# Nanobody variants against a Flavobacterium NlpE-like protein

Target, the NlpE-like protein from Flavobacterium: MKTRFLVLGMIISLAACNKKAEDTQVVTEPEMEQPEITAPAKECYEYANGKDTISLSLAITNGNNVSGDLKYALFEKDGNTGTFTGMFKGDTLYADYMFQSEGMTSVREAVFLRKGDALLQGFGDITEKDNKQVFKDKKSVKFDEKMALKKVACE

Starting nanobody binder, numbered sequentially along the chain: EVQLVESGGGLVQAGGSLRLSCAASGFTVKDNFMGWYRQAPGKQRVVVASISPSGYASYPDSVKGRFTISRDNAKNTVYLQMNSLKPEDTAVYYCAKLYFMILKASHWGQGTQVTVSS

Computed backbone of the complex, before any changes:
Amino acid sequence: MKTRFLVLGMIISLAACNKKAEDTQVVTEPEMEQPEITAPAKECYEYANGKDTISLSLAITNGNNVSGDLKYALFEKDGNTGTFTGMFKGDTLYADYMFQSEGMTSVREAVFLRKGDALLQGFGDITEKDNKQVFKDKKSVKFDEKMALKKVACE
Amino acid sequence: EVQLVESGGGLVQAGGSLRLSCAASGFTVKDNFMGWYRQAPGKQRVVVASISPSGYASYPDSVKGRFTISRDNAKNTVYLQMNSLKPEDTAVYYCAKLYFMILKASHWGQGTQVTVSS
Repeated sequence: MKTRFLVLGMIISLAACNKKAEDTQVVTEPEMEQPEITAPAKECYEYANGKDTISLSLAITNGNNVSGDLKYALFEKDGNTGTFTGMFKGDTLYADYMFQSEGMTSVREAVFLRKGDALLQGFGDITEKDNKQVFKDKKSVKFDEKMALKKVACE
Repeated sequence: EVQLVESGGGLVQAGGSLRLSCAASGFTVKDNFMGWYRQAPGKQRVVVASISPSGYASYPDSVKGRFTISRDNAKNTVYLQMNSLKPEDTAVYYCAKLYFMILKASHWGQGTQVTVSS
């Protein structure tokens, strides 16, 4: 595999890379003082029907904050590509989705239910508020199991 | 080939009712998001009803309580029952096959005119 170099160096150092401090048992050595940094766990989900796909990635940080990417890749048509930010409250992700479609930037609310290894898209009554599509009542949102996004390996 | 054929439009007095039908072919209504849109003269086309593959319906405030989307899966047909019609409901009504919850149509019908007289 050609990826052995990617395992070693790039994640441990933010400002300047310093890998092995084992030879630096000397307390006077000025190491670059960096907090321990761990990449947020990334989860990826996909729905595909042979022509169209929905691809979602998310990262969860402390306090259940979520950011990610959401893409609707449509066969022979313009799709939607964008980013979202939001928060899990229990198993429910409440997010704002900013996306491009047909050369226009739009914002809408998106809601997902995590159910096992699936994300279910939320469906409900919509209204428009300040050029943003929002759910009229988030408590009345229903989740559609027929087009569930299934957890997949991230690329 | 995906086809959507609307019918049931016409002239009706304010307060009246109409039922629109959308006969679909080339795909299975049961397995898809479907919607009804309308376009008044000089205005953009806007959604007035949608239904998920699981059968959950959604409506904007302007029509909620007056309009009902339904389907007959055996006939591969989607309906829009419109009650308590107002002059502002006057538009061409379109059936659409939708790409999921993004309210983006993959296919449109030809449209059926609804005219509500005061």

All structures and binding outcomes were computed from models of the complex, and none was measured.

Step 1. The swap was P to F at position 53 in CDR2, where proline rested against target K146 and M147. Predicted affinity fell sharply relative to the parent sequence, the best design so far. The variant could not be placed reliably, but a large aromatic ring probably did not fit against this target loop.

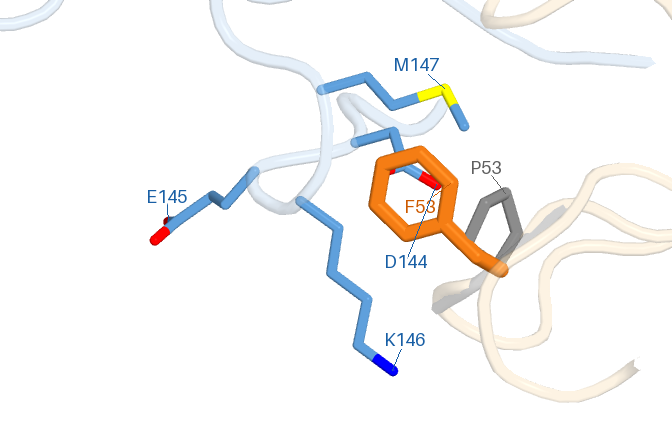
P to F at position 53, overlaid on the parent pose near target K146 and M147, with the old side chain gray, the new one orange and target residues blue. These views use one predicted model apiece and draw its polar contacts as dashes; the text follows the consensus of the predictions, so the two can differ.

Step 2. N to R at position 32 replaced a CDR1 residue that only grazed target M147. The computed verdict was an impaired binder. No dependable pose emerged, and the slight original contact did not explain the loss.

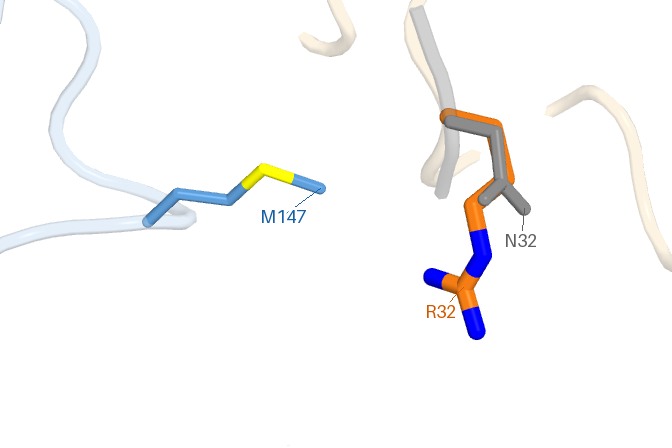
N to R at position 32, overlaid on the parent pose beside target M147.

Step 3. F to W at position 33 enlarged a CDR1 ring that lay against target F123 and M147. With this swap, the binder was predicted to bind far less tightly. Its contacts were uncertain, though the indole may have been too bulky for this hydrophobic patch.

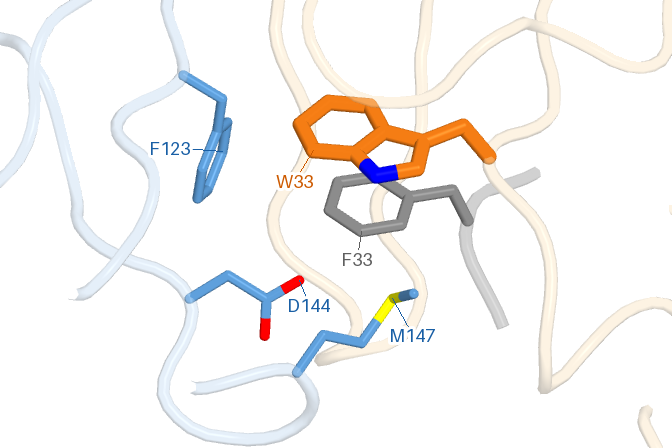
F to W at position 33, with target F123, D144 and M147.

Step 4. F to Y at position 100 added a hydroxyl to a CDR3 ring that touched target Y47, I54, Y72 and M147. Following the swap, modelled binding was weaker. No trustworthy pose resulted, but burying a hydroxyl among these largely nonpolar side chains was plausibly costly.

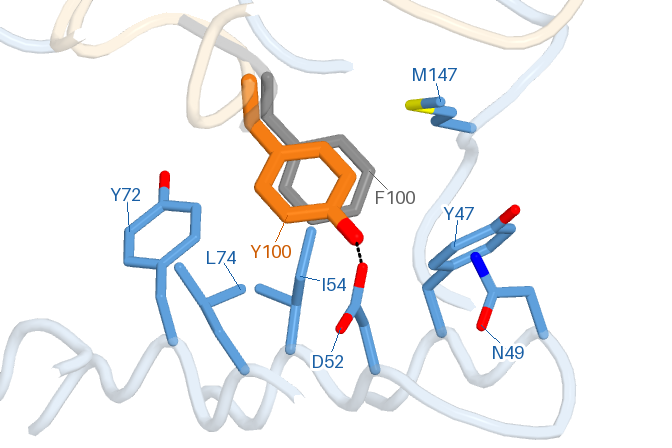
F to Y at position 100, with target Y47, I54, Y72 and M147.

Step 5. S to M at position 52 replaced a CDR2 serine that touched target F123 and hydrogen-bonded to target D144. Predicted affinity dropped far below that of the parent sequence. The new geometry was unresolved, but methionine lacks the bonding hydroxyl and probably needed more room.

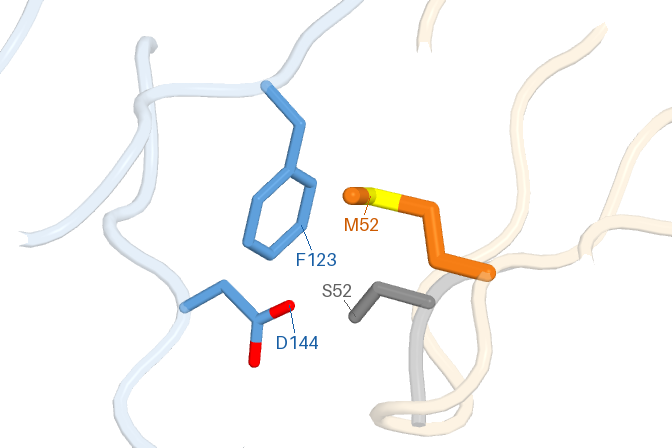
S to M at position 52, with target F123 and D144.

Step 6. F to R at position 33 put a charge in place of the ring contacting target F123 and M147. The prediction was a severely impaired binder, with no settled pose. Together with step 3, this suggested that the patch favored a nonpolar group of about phenylalanine's size.

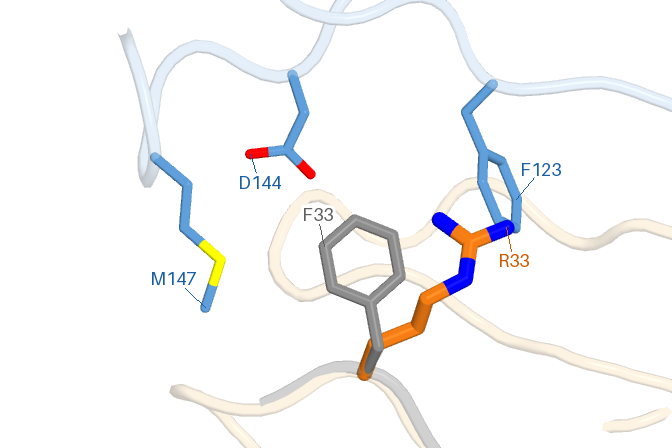
F to R at position 33, overlaid on the parent pose near target F123 and M147.

Step 7. Y to R at position 56 replaced a CDR2 ring lying against target F123 and K142. With arginine, the modelled binder appeared to hold the target less tightly. Its placement was uncertain, but lost aromatic packing and a positive charge near the target lysine were plausible causes.

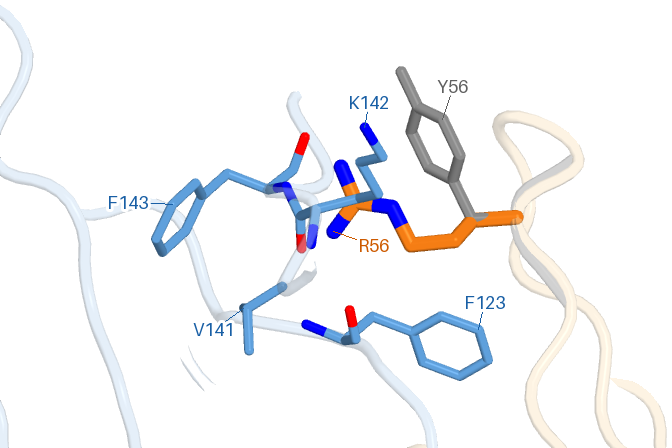
Y to R at position 56, overlaid on the parent pose near target F123 and K142.

Step 8. Y to F at position 99 removed the hydroxyl from a CDR3 ring touching target D52, L74 and K77. Following this swap, the binder was predicted to bind more strongly, and it became the parent sequence. The ring now met target Y72 and L74, a hydrophobic surface that probably suited phenylalanine. Elsewhere, binder P53 gained contact with target D144, binder M101 reached target A110, and binder S58 gained a hydrogen bond to target D125.

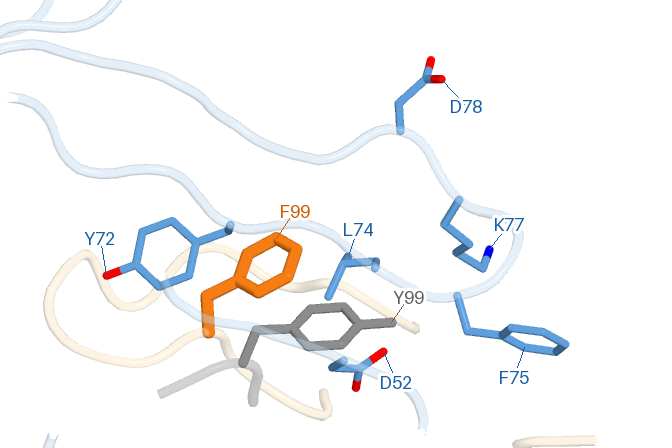
Y to F at position 99, with target D52, Y72, L74 and K77.

Step 9. S to Y at position 52 exchanged the serine beside target F123 and D144 for an aromatic residue. Computed affinity decreased greatly against the new parent sequence, and no reliable pose was found. Since tyrosine also carries a hydroxyl, the two swaps here pointed to a need for a short side chain to bond with the aspartate.

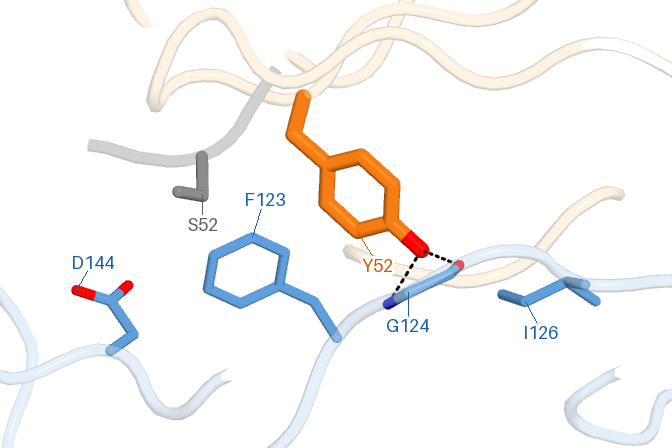
S to Y at position 52, with target F123, G124, I126 and D144.

Step 10. F to I at position 100 replaced the ring that now contacted target I54, Y72 and Q121. The modelled verdict was a poorer binder. New contacts could not be assigned, but hydrophobicity alone seemed insufficient, and isoleucine's branched shape may have fitted poorly.

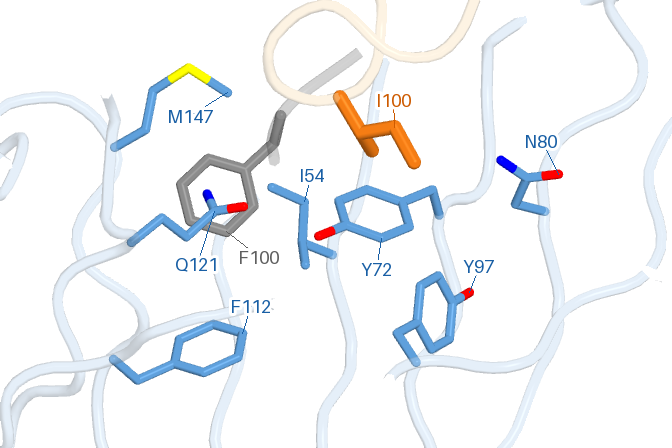
F to I at position 100, with target I54, Y72 and Q121.

Step 11. M to F at position 101 altered a CDR3 residue nestled against target L70, Y97 and A110. With phenylalanine, the binder was expected to bind about as tightly, and the parent sequence was kept. The new residue lay against target R108 and made a backbone hydrogen bond to it, apparently trading one set of contacts for a comparable one.

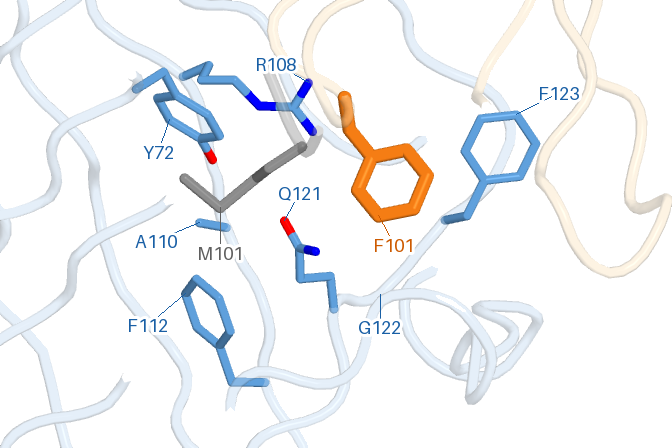
M to F at position 101, with target R108, A110 and F112.

Step 12. S to E at position 54 replaced a CDR2 serine that hydrogen-bonded to target D144 through both backbone and side chain. Following the swap, predicted binding was much weaker. The pose was undetermined, but glutamate probably replaced a hydrogen bond with repulsion between two carboxylates.

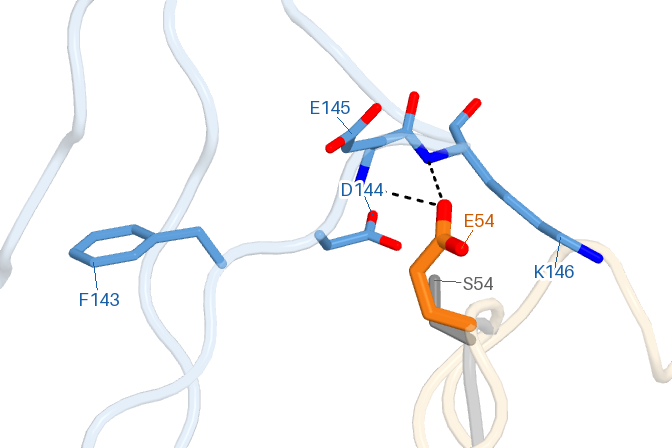
S to E at position 54, with target D144, E145 and K146.

Step 13. F to P at position 100 exchanged the ring against target I54, Y72 and Q121 for a smaller cyclic residue. Predicted affinity increased, and the swap was carried forward. Proline touched target I54, Y72 and M147, and its backbone hydrogen-bonded to that tyrosine. Binder F99 gained contact with target G79, binder L103 reached target I126, and binder K104 hydrogen-bonded to target N80, while binder M101 left target L70 and Y97. Unlike tyrosine or isoleucine, proline may have held CDR3 in a favorable shape.

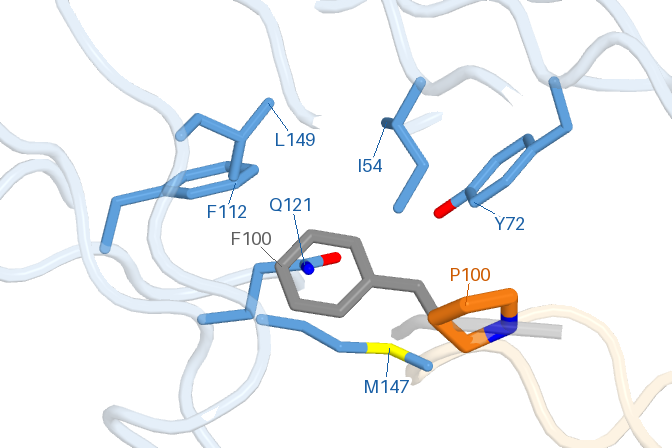
F to P at position 100, with target I54, Y72 and M147.

Step 14. K to S at position 30 shortened a CDR1 residue that only brushed target K146. The computed verdict was an improved binder, which became the parent sequence. Target K146 now formed a hydrogen bond with the backbone of binder S30 and a salt bridge with binder D31, although binder K104 lost its packing against target F99 and S101. Removing a positive charge probably let the target lysine approach.

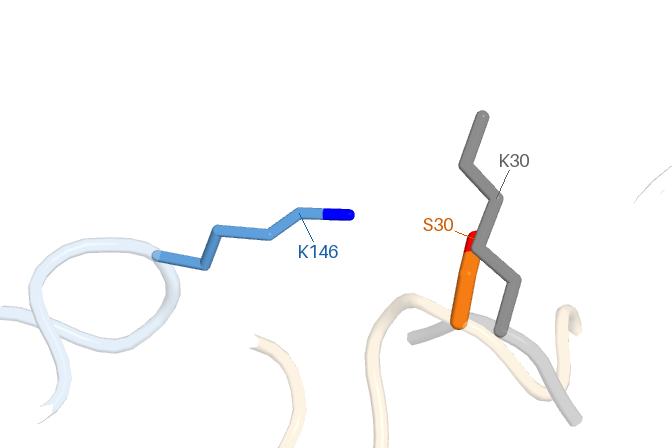
K to S at position 30, with target K146.

Step 15. P to I at position 53 replaced the proline now touching target D144, K146 and M147. With isoleucine, the binder appeared far less tightly bound in the prediction. The new residue still touched target K146 and M147 and made a backbone hydrogen bond to target D144. However, binder S30 and D31 lost their bonds to target K146, and gains elsewhere, including a backbone hydrogen bond from binder G26 to target K51, did not compensate. Both swaps here suggested that compact, rigid proline suited this target loop.

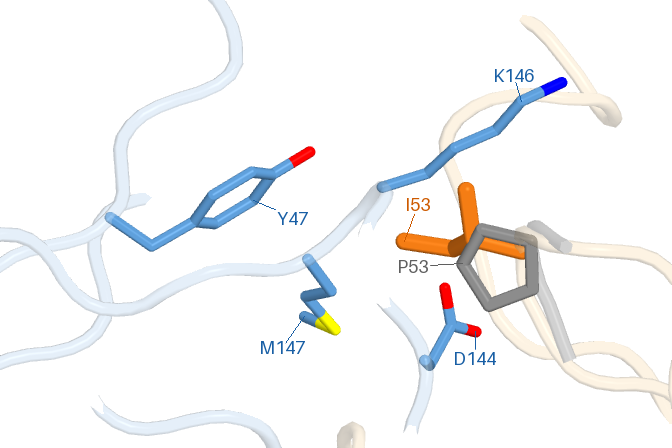
P to I at position 53, with target D144, K146 and M147.

Step 16. Y to W at position 59 enlarged a CDR2 residue whose backbone hydrogen-bonded to target D125. Following the swap, modelled binding was about as strong as before, and the parent sequence was retained. The bond persisted, presumably because it did not depend on the side chain.

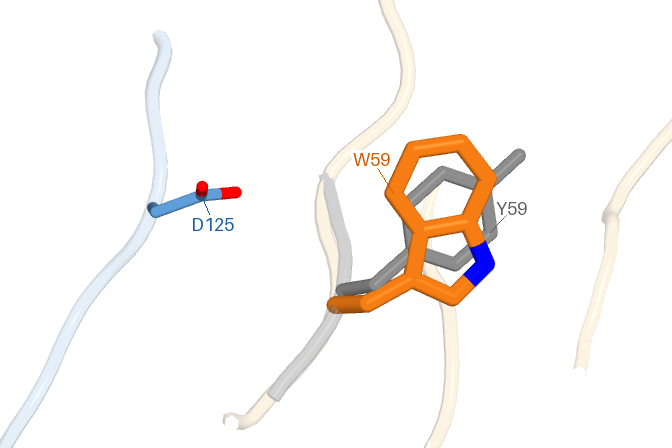
Y to W at position 59, with target D125.

The best design came from step 14 and combined Y to F at position 99, F to P at position 100 and K to S at position 30. Its predicted binding was far better than that of the starting design, and its interface was modelled with moderate confidence.

Final sequence: EVQLVESGGGLVQAGGSLRLSCAASGFTVSDNFMGWYRQAPGKQRVVVASISPSGYASYPDSVKGRFTISRDNAKNTVYLQMNSLKPEDTAVYYCAKLFPMILKASHWGQGTQVTVSS

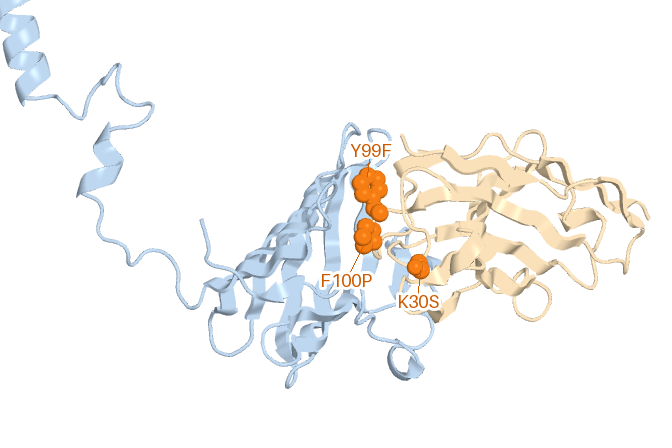
The whole final complex, with the target pale blue, the binder pale orange and side chains that differ from the start as orange spheres.

Against target F123 and the target loop from K142 to M147, the predictions favored closely fitted side chains in CDR1 and CDR2. These were phenylalanine at binder position 33, tyrosine at 56, proline at 53, and serines at 52 and 54 to hydrogen-bond with target D144. Serine was preferred to lysine at 30, with binder D31 pairing with target K146. Binder D61, K64 and K97 added salt bridges to target K136, D125 and D52, respectively, but were never varied.

Around target I54, Y72 and L74, the predictions favored nonpolar CDR3 residues of particular shape, namely phenylalanine at binder position 99 and proline at 100. Position 101 accepted methionine or phenylalanine, and 59 accepted tyrosine or tryptophan. The models disfavored added bulk at binder positions 33, 52 and 53, glutamate at 54, arginine at 32, 33 or 56, and tyrosine or isoleucine at 100.